# Side-chain changes in a minibinder against a Tissierellales dUTPase

A phenylalanine on a loop, next to a cysteine, marks one edge of the site considered here on the dUTPase from Tissierellales. From it the surface runs across a helix rich in aliphatic residues to a polar patch of glutamates, asparagines and lysine. The starting design, a minibinder of 76 residues, lay across this surface with two helices.

Target sequence: MNLEKLYKMQSELDNYIIKNRNITISEAELLDKTILALLVEVGELANATRCFKHWSTKGPESKERLLEELADIWHFYLSIGNQTGKRFETITIISMEKVVEVIQKNESCFNLNRNELIVKTLLEIYGNITENKYESTGKAIRVIGWLLDFTDEEVEQAYVKKHEENYRRQAEGY

Starting binder sequence: GLERLRRALRRTERKGNRRADQLMEVAARVEANGGKNEADKAEMNRLVMIVLALVKQANQINRAIEDEEAEIARRQ

A model of the two together, with the target as the first chain:
Amino acid sequence: MNLEKLYKMQSELDNYIIKNRNITISEAELLDKTILALLVEVGELANATRCFKHWSTKGPESKERLLEELADIWHFYLSIGNQTGKRFETITIISMEKVVEVIQKNESCFNLNRNELIVKTLLEIYGNITENKYESTGKAIRVIGWLLDFTDEEVEQAYVKKHEENYRRQAEGY
Amino acid sequence: GLERLRRALRRTERKGNRRADQLMEVAARVEANGGKNEADKAEMNRLVMIVLALVKQANQINRAIEDEEAEIARRQ
Repeated sequence: MNLEKLYKMQSELDNYIIKNRNITISEAELLDKTILALLVEVGELANATRCFKHWSTKGPESKERLLEELADIWHFYLSIGNQTGKRFETITIISMEKVVEVIQKNESCFNLNRNELIVKTLLEIYGNITENKYESTGKAIRVIGWLLDFTDEEVEQAYVKKHEENYRRQAEGY
Repeated sequence: GLERLRRALRRTERKGNRRADQLMEVAARVEANGGKNEADKAEMNRLVMIVLALVKQANQINRAIEDEEAEIARRQ
């Protein structure tokens, strides 16, 4: 995942929106609204996974829907970074990708519930956002993508596609 | 301080990555044996839980680092 590219793309879109729509609210209000929007999109992803609906037998929605919601999450997450000057950077981390791969290939071997990991990771994302833990938020967003069977490359491509759609919508007055 | 937290993070990450490597070795044995060895499957499950606990610990340290960075910024 080329984070430097994605941050640049997001900055260009955000600047276009501000100029094109004559946005005049304060920087602090804009940040608050962006954080709230991120929280909303995490909820949309949770809804699409149906991970918290223990009363239902329905499985998750389509992989396309899940990936689209994840791209929306990255949109607002990157925007917050640009607004605050914070960056999610590649650092040494425990290879959670390896753990997820083992779980996916061997689900019948574990007492571990993958759905429970999704729920706990989403709760972690919410807590990190509300406690202003920017880097910790980004780490958890990557983990949720892996738990949903997406590669970082798939998520990047989904972001690029959604970014193009967002530009088009703004140009059309949406 | 911040230096102590960063050292603790590096130690935790090294431990987690060593255990993740052990996990991959056991997972390869499970695959090679067609999932027929109950001891290997139990060891795989144990290692997953160990790595997840170390990930949780690393995440807690990261959050503490972010708290300390924010406190330093406020005092400036």

All structures and outcomes below came from a structure prediction model, not from measurement, and real binding may differ. Each variant was made from the running best and compared with it.

## Asp67Leu

Asp67Leu made the modelled interface deteriorate sharply. Asp67, on the binder's second helix, had formed a salt bridge with Lys133 on a target loop, and with leucine the binder could no longer be placed reliably. Leucine is similar in size but uncharged, which suggests that the pairing with the lysine mattered. The starting design remained the running best.

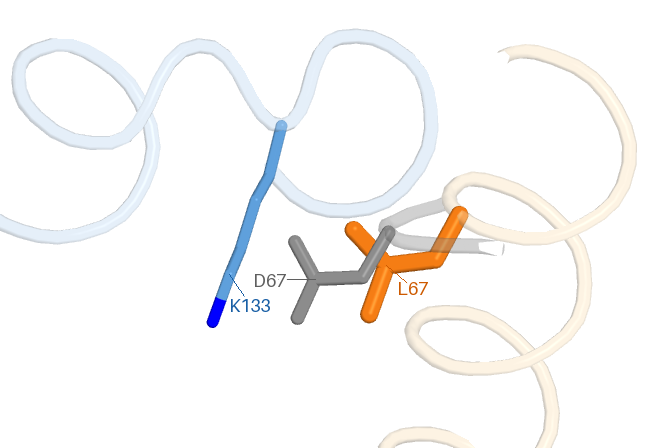
Asp67Leu beside target Lys133, with the old side chain in gray, the new one in orange and target residues in blue. Dashes in these pictures mark polar contacts in a single prediction; some don't hold up in repeat predictions, and the text doesn't count them.

## Glu66Tyr

With Glu66Tyr, the modelled interface deteriorated greatly. The binder's Glu66 had rested against target Lys133 and Glu135 and hydrogen-bonded to the backbone of Tyr134, Glu135 and Ser136, as well as to the Ser136 side chain. These residues begin a helix, where exposed backbone NH groups typically welcome a carboxylate. A bulky, neutral ring probably could not supply such a cap. No dependable pose emerged, and the change was dropped.

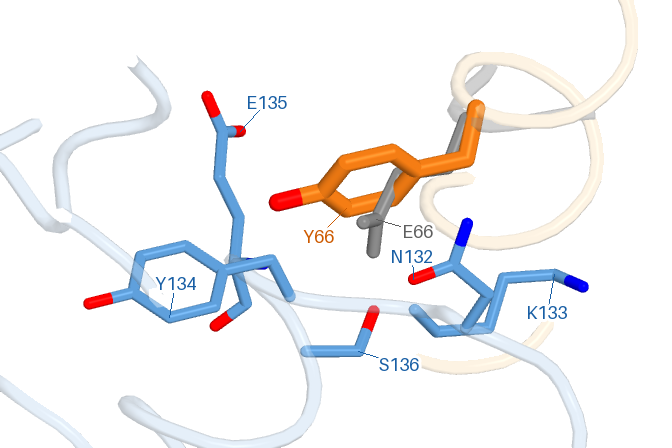
Glu66Tyr laid onto the earlier design's pose, with target residues Asn132 to Ser136.

## Asn17Glu

Asn17Glu improved the modelled interface. On the binder's first helix, Asn17 had hydrogen-bonded to the backbone of target Ile93 and Ser95 while touching Ile94. Glutamate gave up those bonds, kept the Ile94 contact and formed a salt bridge with target Lys98. Its extra length and negative charge plausibly suited that lysine, which also paired with the binder's Asp21. This variant became the running best.

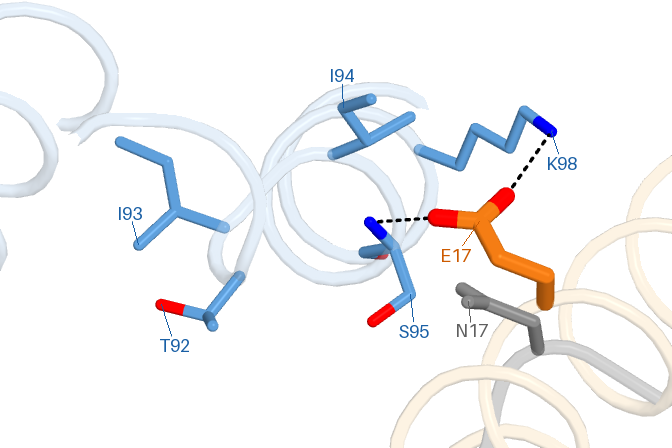
Asn17Glu with target Thr92, Ile93, Ile94, Ser95 and Lys98.

## Glu66Asn

A large deterioration of the modelled interface followed Glu66Asn. The glutamate's bonds to target Tyr134, Glu135 and Ser136 gave way to an uncertain placement of the binder. Asparagine can hydrogen-bond, but it is shorter and neutral, so polarity alone appeared insufficient at this helix end. Glu66 was retained.

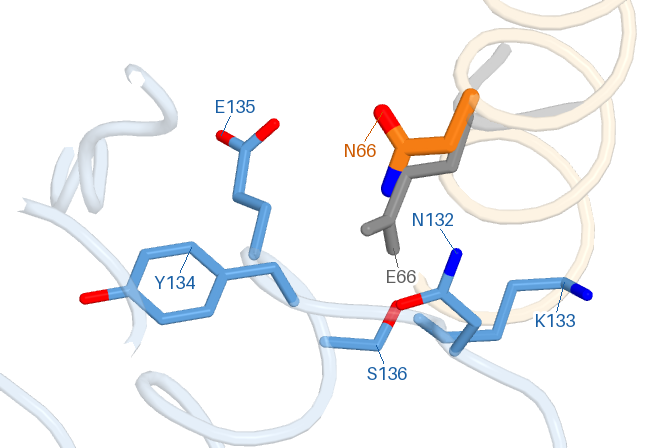
Glu66Asn laid onto the earlier design's pose, alongside target Asn132 to Ser136.

## Asn45Gln

The modelled interface improved with Asn45Gln. Asn45, on the binder's second helix, had only leaned on Phe110, the target's loop phenylalanine. Glutamine preserved that contact, lay against target Cys109 too, and hydrogen-bonded to the cysteine's backbone. The additional methylene probably brought the amide within reach. The change was carried forward with Glu17.

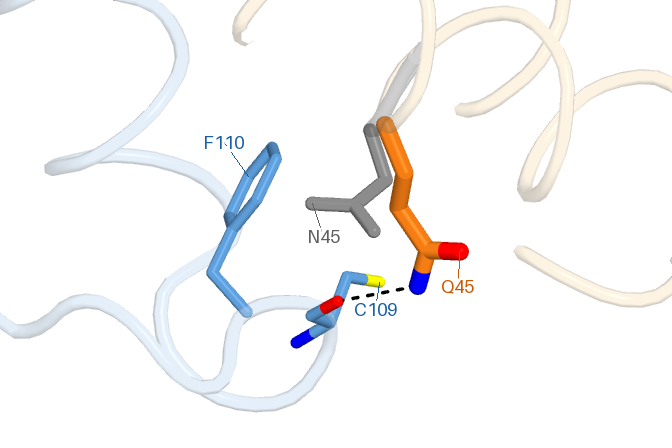
Asn45Gln next to target Cys109 and Phe110.

## Glu13Tyr + Leu23Ile

Under Glu13Tyr + Leu23Ile, both on the binder's first helix, the modelled interface deteriorated markedly. Glu13 had no persistent partner in the running best, whereas tyrosine lay against target Thr92, Ile93 and Ile94 and hydrogen-bonded to Lys139 and the Thr92 backbone. Leu23 had touched target Val99 and Val102, but isoleucine reached only Val102.

Elsewhere, binder Ala20 and Val51 lost target Ser95, and Leu52 lost Val99, while binder Val55 and Asn62 gained Ile94 and Lys139, respectively. Looser central packing may have outweighed the new contacts, although neither change could be blamed alone. Both were discarded.

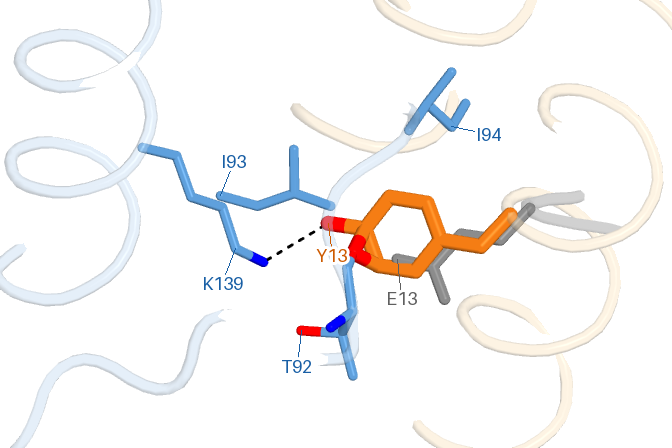
Glu13Tyr with target Thr92, Ile93, Ile94 and Lys139.

## Arg63Ser

Arg63Ser caused the modelled interface to deteriorate severely. From the binder's second helix, Arg63 had formed a hydrogen bond with target Asn128 and a salt bridge with Glu131, and had lain against Lys133 despite their like charges. Serine managed only a hydrogen bond to Lys133. The bond from binder Asn59 to target Glu124 also disappeared, as did the Ala20 contact with target Lys98 and the Val51 contact with Ser95. Arginine's reach and charge seemed worth more than relief from repulsion, and it was kept.

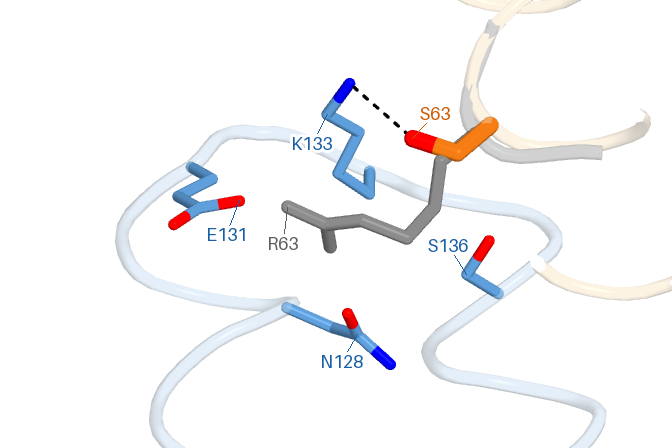
Arg63Ser among target Asn128, Glu131, Lys133 and Ser136.

## Gly16Arg

After Gly16Arg, the modelled interface deteriorated considerably. Gly16, on the binder's first helix, had merely grazed target Ser95. Arginine pressed against that serine and hydrogen-bonded to it, but binder Ala20 lost its contact with target Lys98. A large side chain may have hindered the helix's close approach, though the contacts did not fully explain so large an effect. Glycine stayed.

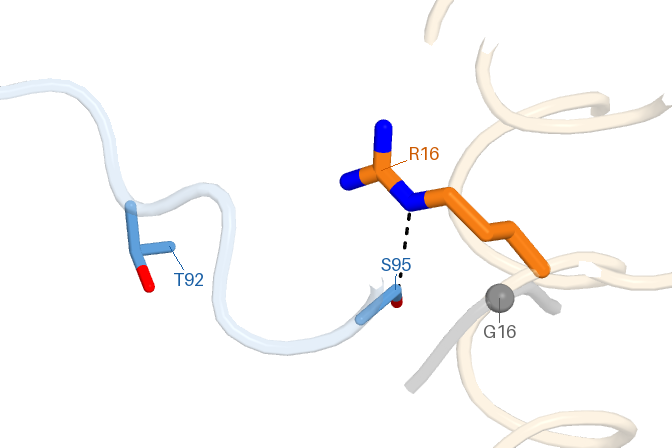
Gly16Arg near target Thr92 and Ser95.

## Glu13Lys + Leu23Asn

Glu13Lys + Leu23Asn led to a steep deterioration of the modelled interface, with no trustworthy pose. The first change reversed the charge of a binder residue that lacked a stable partner. The second put a polar amide where leucine had covered target Val99 and Val102. Losing that hydrophobic contact was a plausible cause, but the effects were not separated, and neither change was kept.

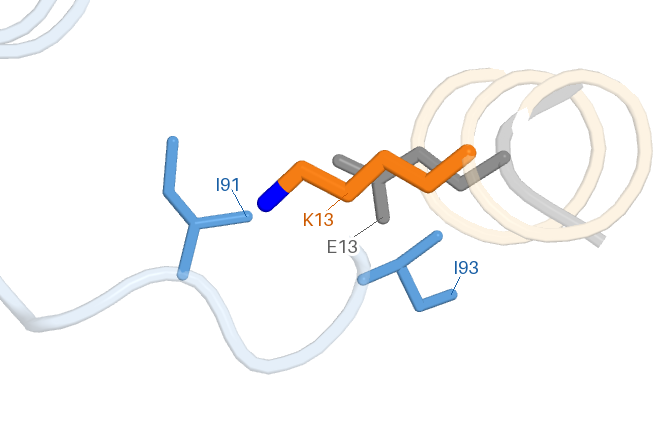
Glu13Lys laid onto the earlier design's pose, with target Ile91 and Ile93.

## Met24Lys

The modelled interface deteriorated substantially with Met24Lys. Met24, on the binder's first helix, had spanned target Lys98 and Val102, whereas lysine touched only Lys98. The change removed nonpolar cover from the valine and brought a positive charge near another, either of which could have been costly. Methionine was retained.

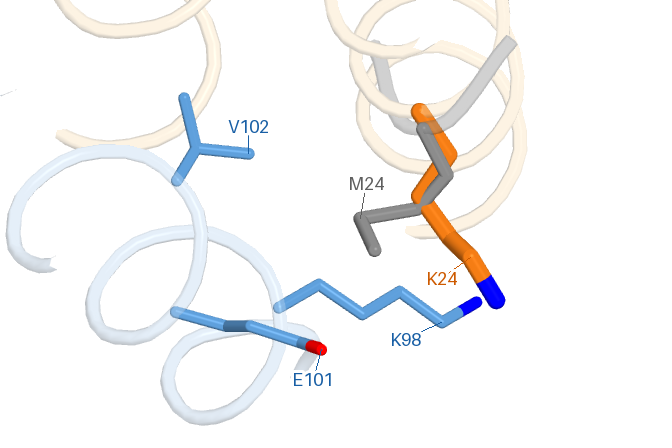
Met24Lys facing target Lys98, Glu101 and Val102.

## Glu17Asn

Glu17Asn left the modelled interface essentially unchanged. This reversal, made with Gln45 now present, traded the salt bridge to target Lys98 for the earlier hydrogen bonds to the backbone of Ile93 and Ser95. Both arrangements therefore seemed workable, and glutamate's earlier advantage may have depended on the surrounding sequence. The running best kept Glu17.

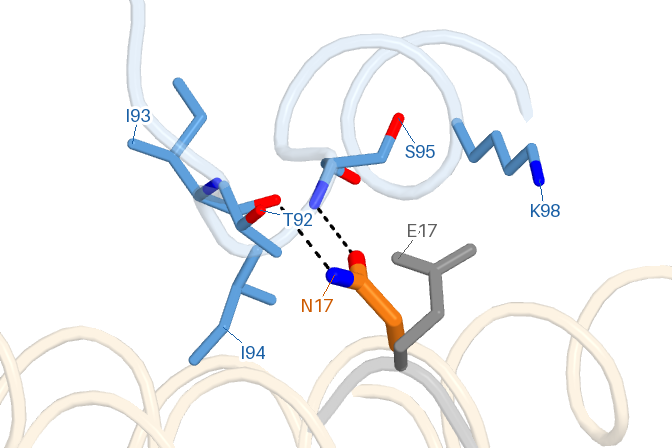
Glu17Asn with target Thr92 to Ser95 and Lys98.

## Gln57Glu + Asn62Gln

Gln57Glu + Asn62Gln, both on the binder's second helix, improved the modelled interface. Position 57 had no lasting target contact before or after. At position 62, asparagine's hydrogen bond to target Ser136 was replaced by one from the longer glutamine to Glu135. Binder Glu17 also gained a bond to the backbone of target Ser95. The new reach at 62 offered the more direct explanation, but an indirect contribution from Glu57 could not be excluded. Both changes entered the running best.

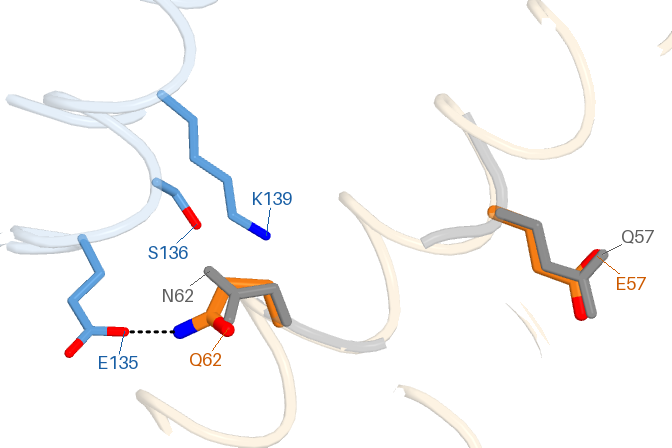
Asn62Gln, made together with Gln57Glu, with target Glu135, Ser136 and Lys139.

## Met24Ile + Glu66Asp

With Met24Ile + Glu66Asp, the modelled interface deteriorated drastically, and the binder's position became uncertain. Isoleucine put a branched side chain where the flexible methionine had met target Lys98 and Val102. Aspartate kept the charge of Glu66 but may have fallen short of the backbone of target Tyr134 to Ser136. Either could have been responsible, and the pair was set aside.

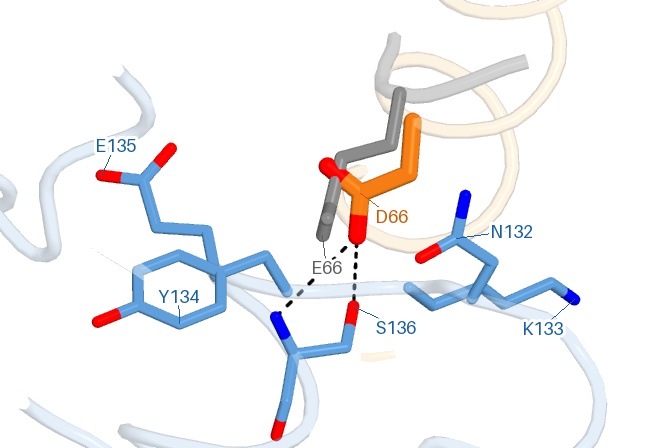
Glu66Asp with target Asn132 to Ser136.

## Arg14Ala

Arg14Ala made no appreciable difference to the modelled interface. Neither residue, at this position on the binder's first helix, held a consistent target contact. Nearby Glu17 lost its contact with target Ile94 and its bond to the Ser95 backbone, apparently at little cost. The running best was unchanged.

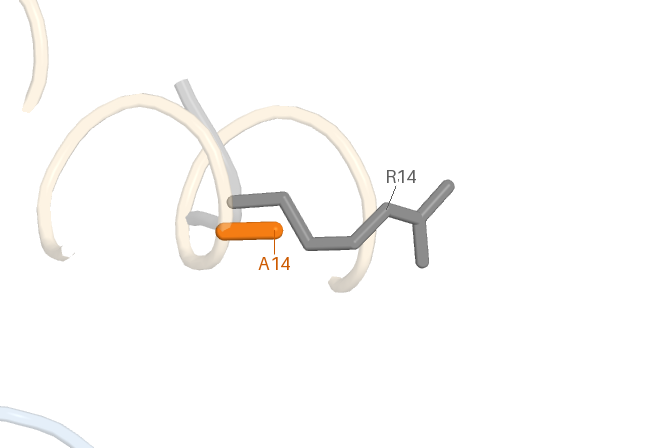
Arg14Ala, with no target residue close enough to be drawn.

## Glu66Lys

Glu66Lys brought a pronounced deterioration of the modelled interface. The bonds to target Tyr134, Glu135 and Ser136 vanished, the pose shifted, and the lysine only brushed target Glu89. Binder Glu13 and Glu17 now met target Ile93, and Val55 met Ile94, but Glu17 lost its salt bridge to Lys98 and Ala20 parted from Ser95 and Lys98. A positive side chain cannot cap backbone NH groups as a carboxylate does, which probably explained the displacement. The change was not kept.

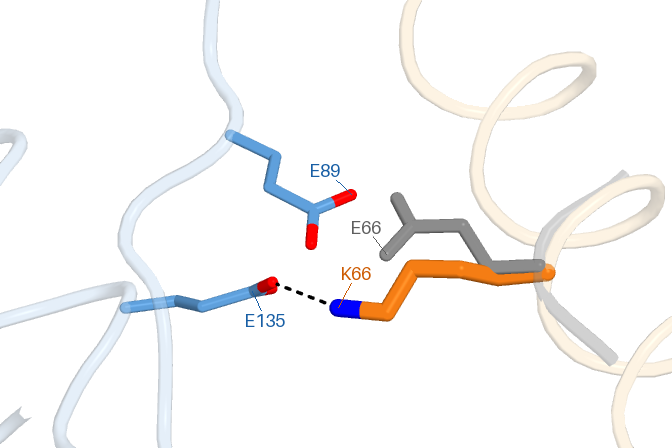
Glu66Lys with target Glu89 and Glu135, the old binder laid onto the new pose.

## Asn17Glu + Asn45Gln + Gln57Glu + Asn62Gln

The best design overall carried these four changes. Its modelled interface was greatly improved over the start and was predicted with confidence.

Final binder sequence: GLERLRRALRRTERKGERRADQLMEVAARVEANGGKNEADKAEMQRLVMIVLALVKEANQIQRAIEDEEAEIARRQ

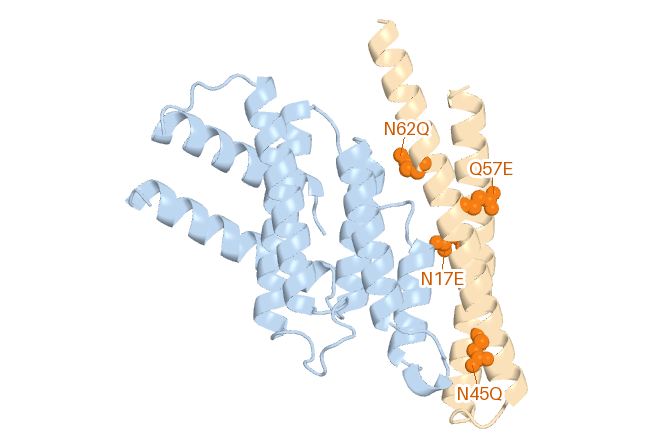
The final complex, with the target pale blue, the binder pale orange and side chains that differ from the start as orange spheres.

## What the target wants from a binder

The predictions favored a nonpolar center flanked by well-matched polar groups. Binder Leu23 and Met24 covered the region of target Lys98, Val99 and Val102. Met44, Val48, Val51, Leu52 and Val55, which were never varied, extended the packing from target Phe110 to Met96.

At the polar patch, the predictions favored glutamate at binder position 66 for the helix start at target Tyr134 to Ser136, arginine at 63 for Asn128 and Glu131, and aspartate at 67 for Lys133. Glutamine suited position 45, reaching the target Cys109 backbone, and possibly 62, reaching Glu135. Position 17 accepted glutamate or asparagine, with some preference for glutamate, and 14 tolerated alanine.

The changes to avoid, on these predictions, were replacing Glu66, shortening Arg63, making position 67 hydrophobic, and putting a bulky residue at 16 or a positive charge at 24. Replacing Leu23 was also suspect, though it was tried only in pairs. New contacts at one residue did not ensure tighter predicted binding when neighboring packing was lost.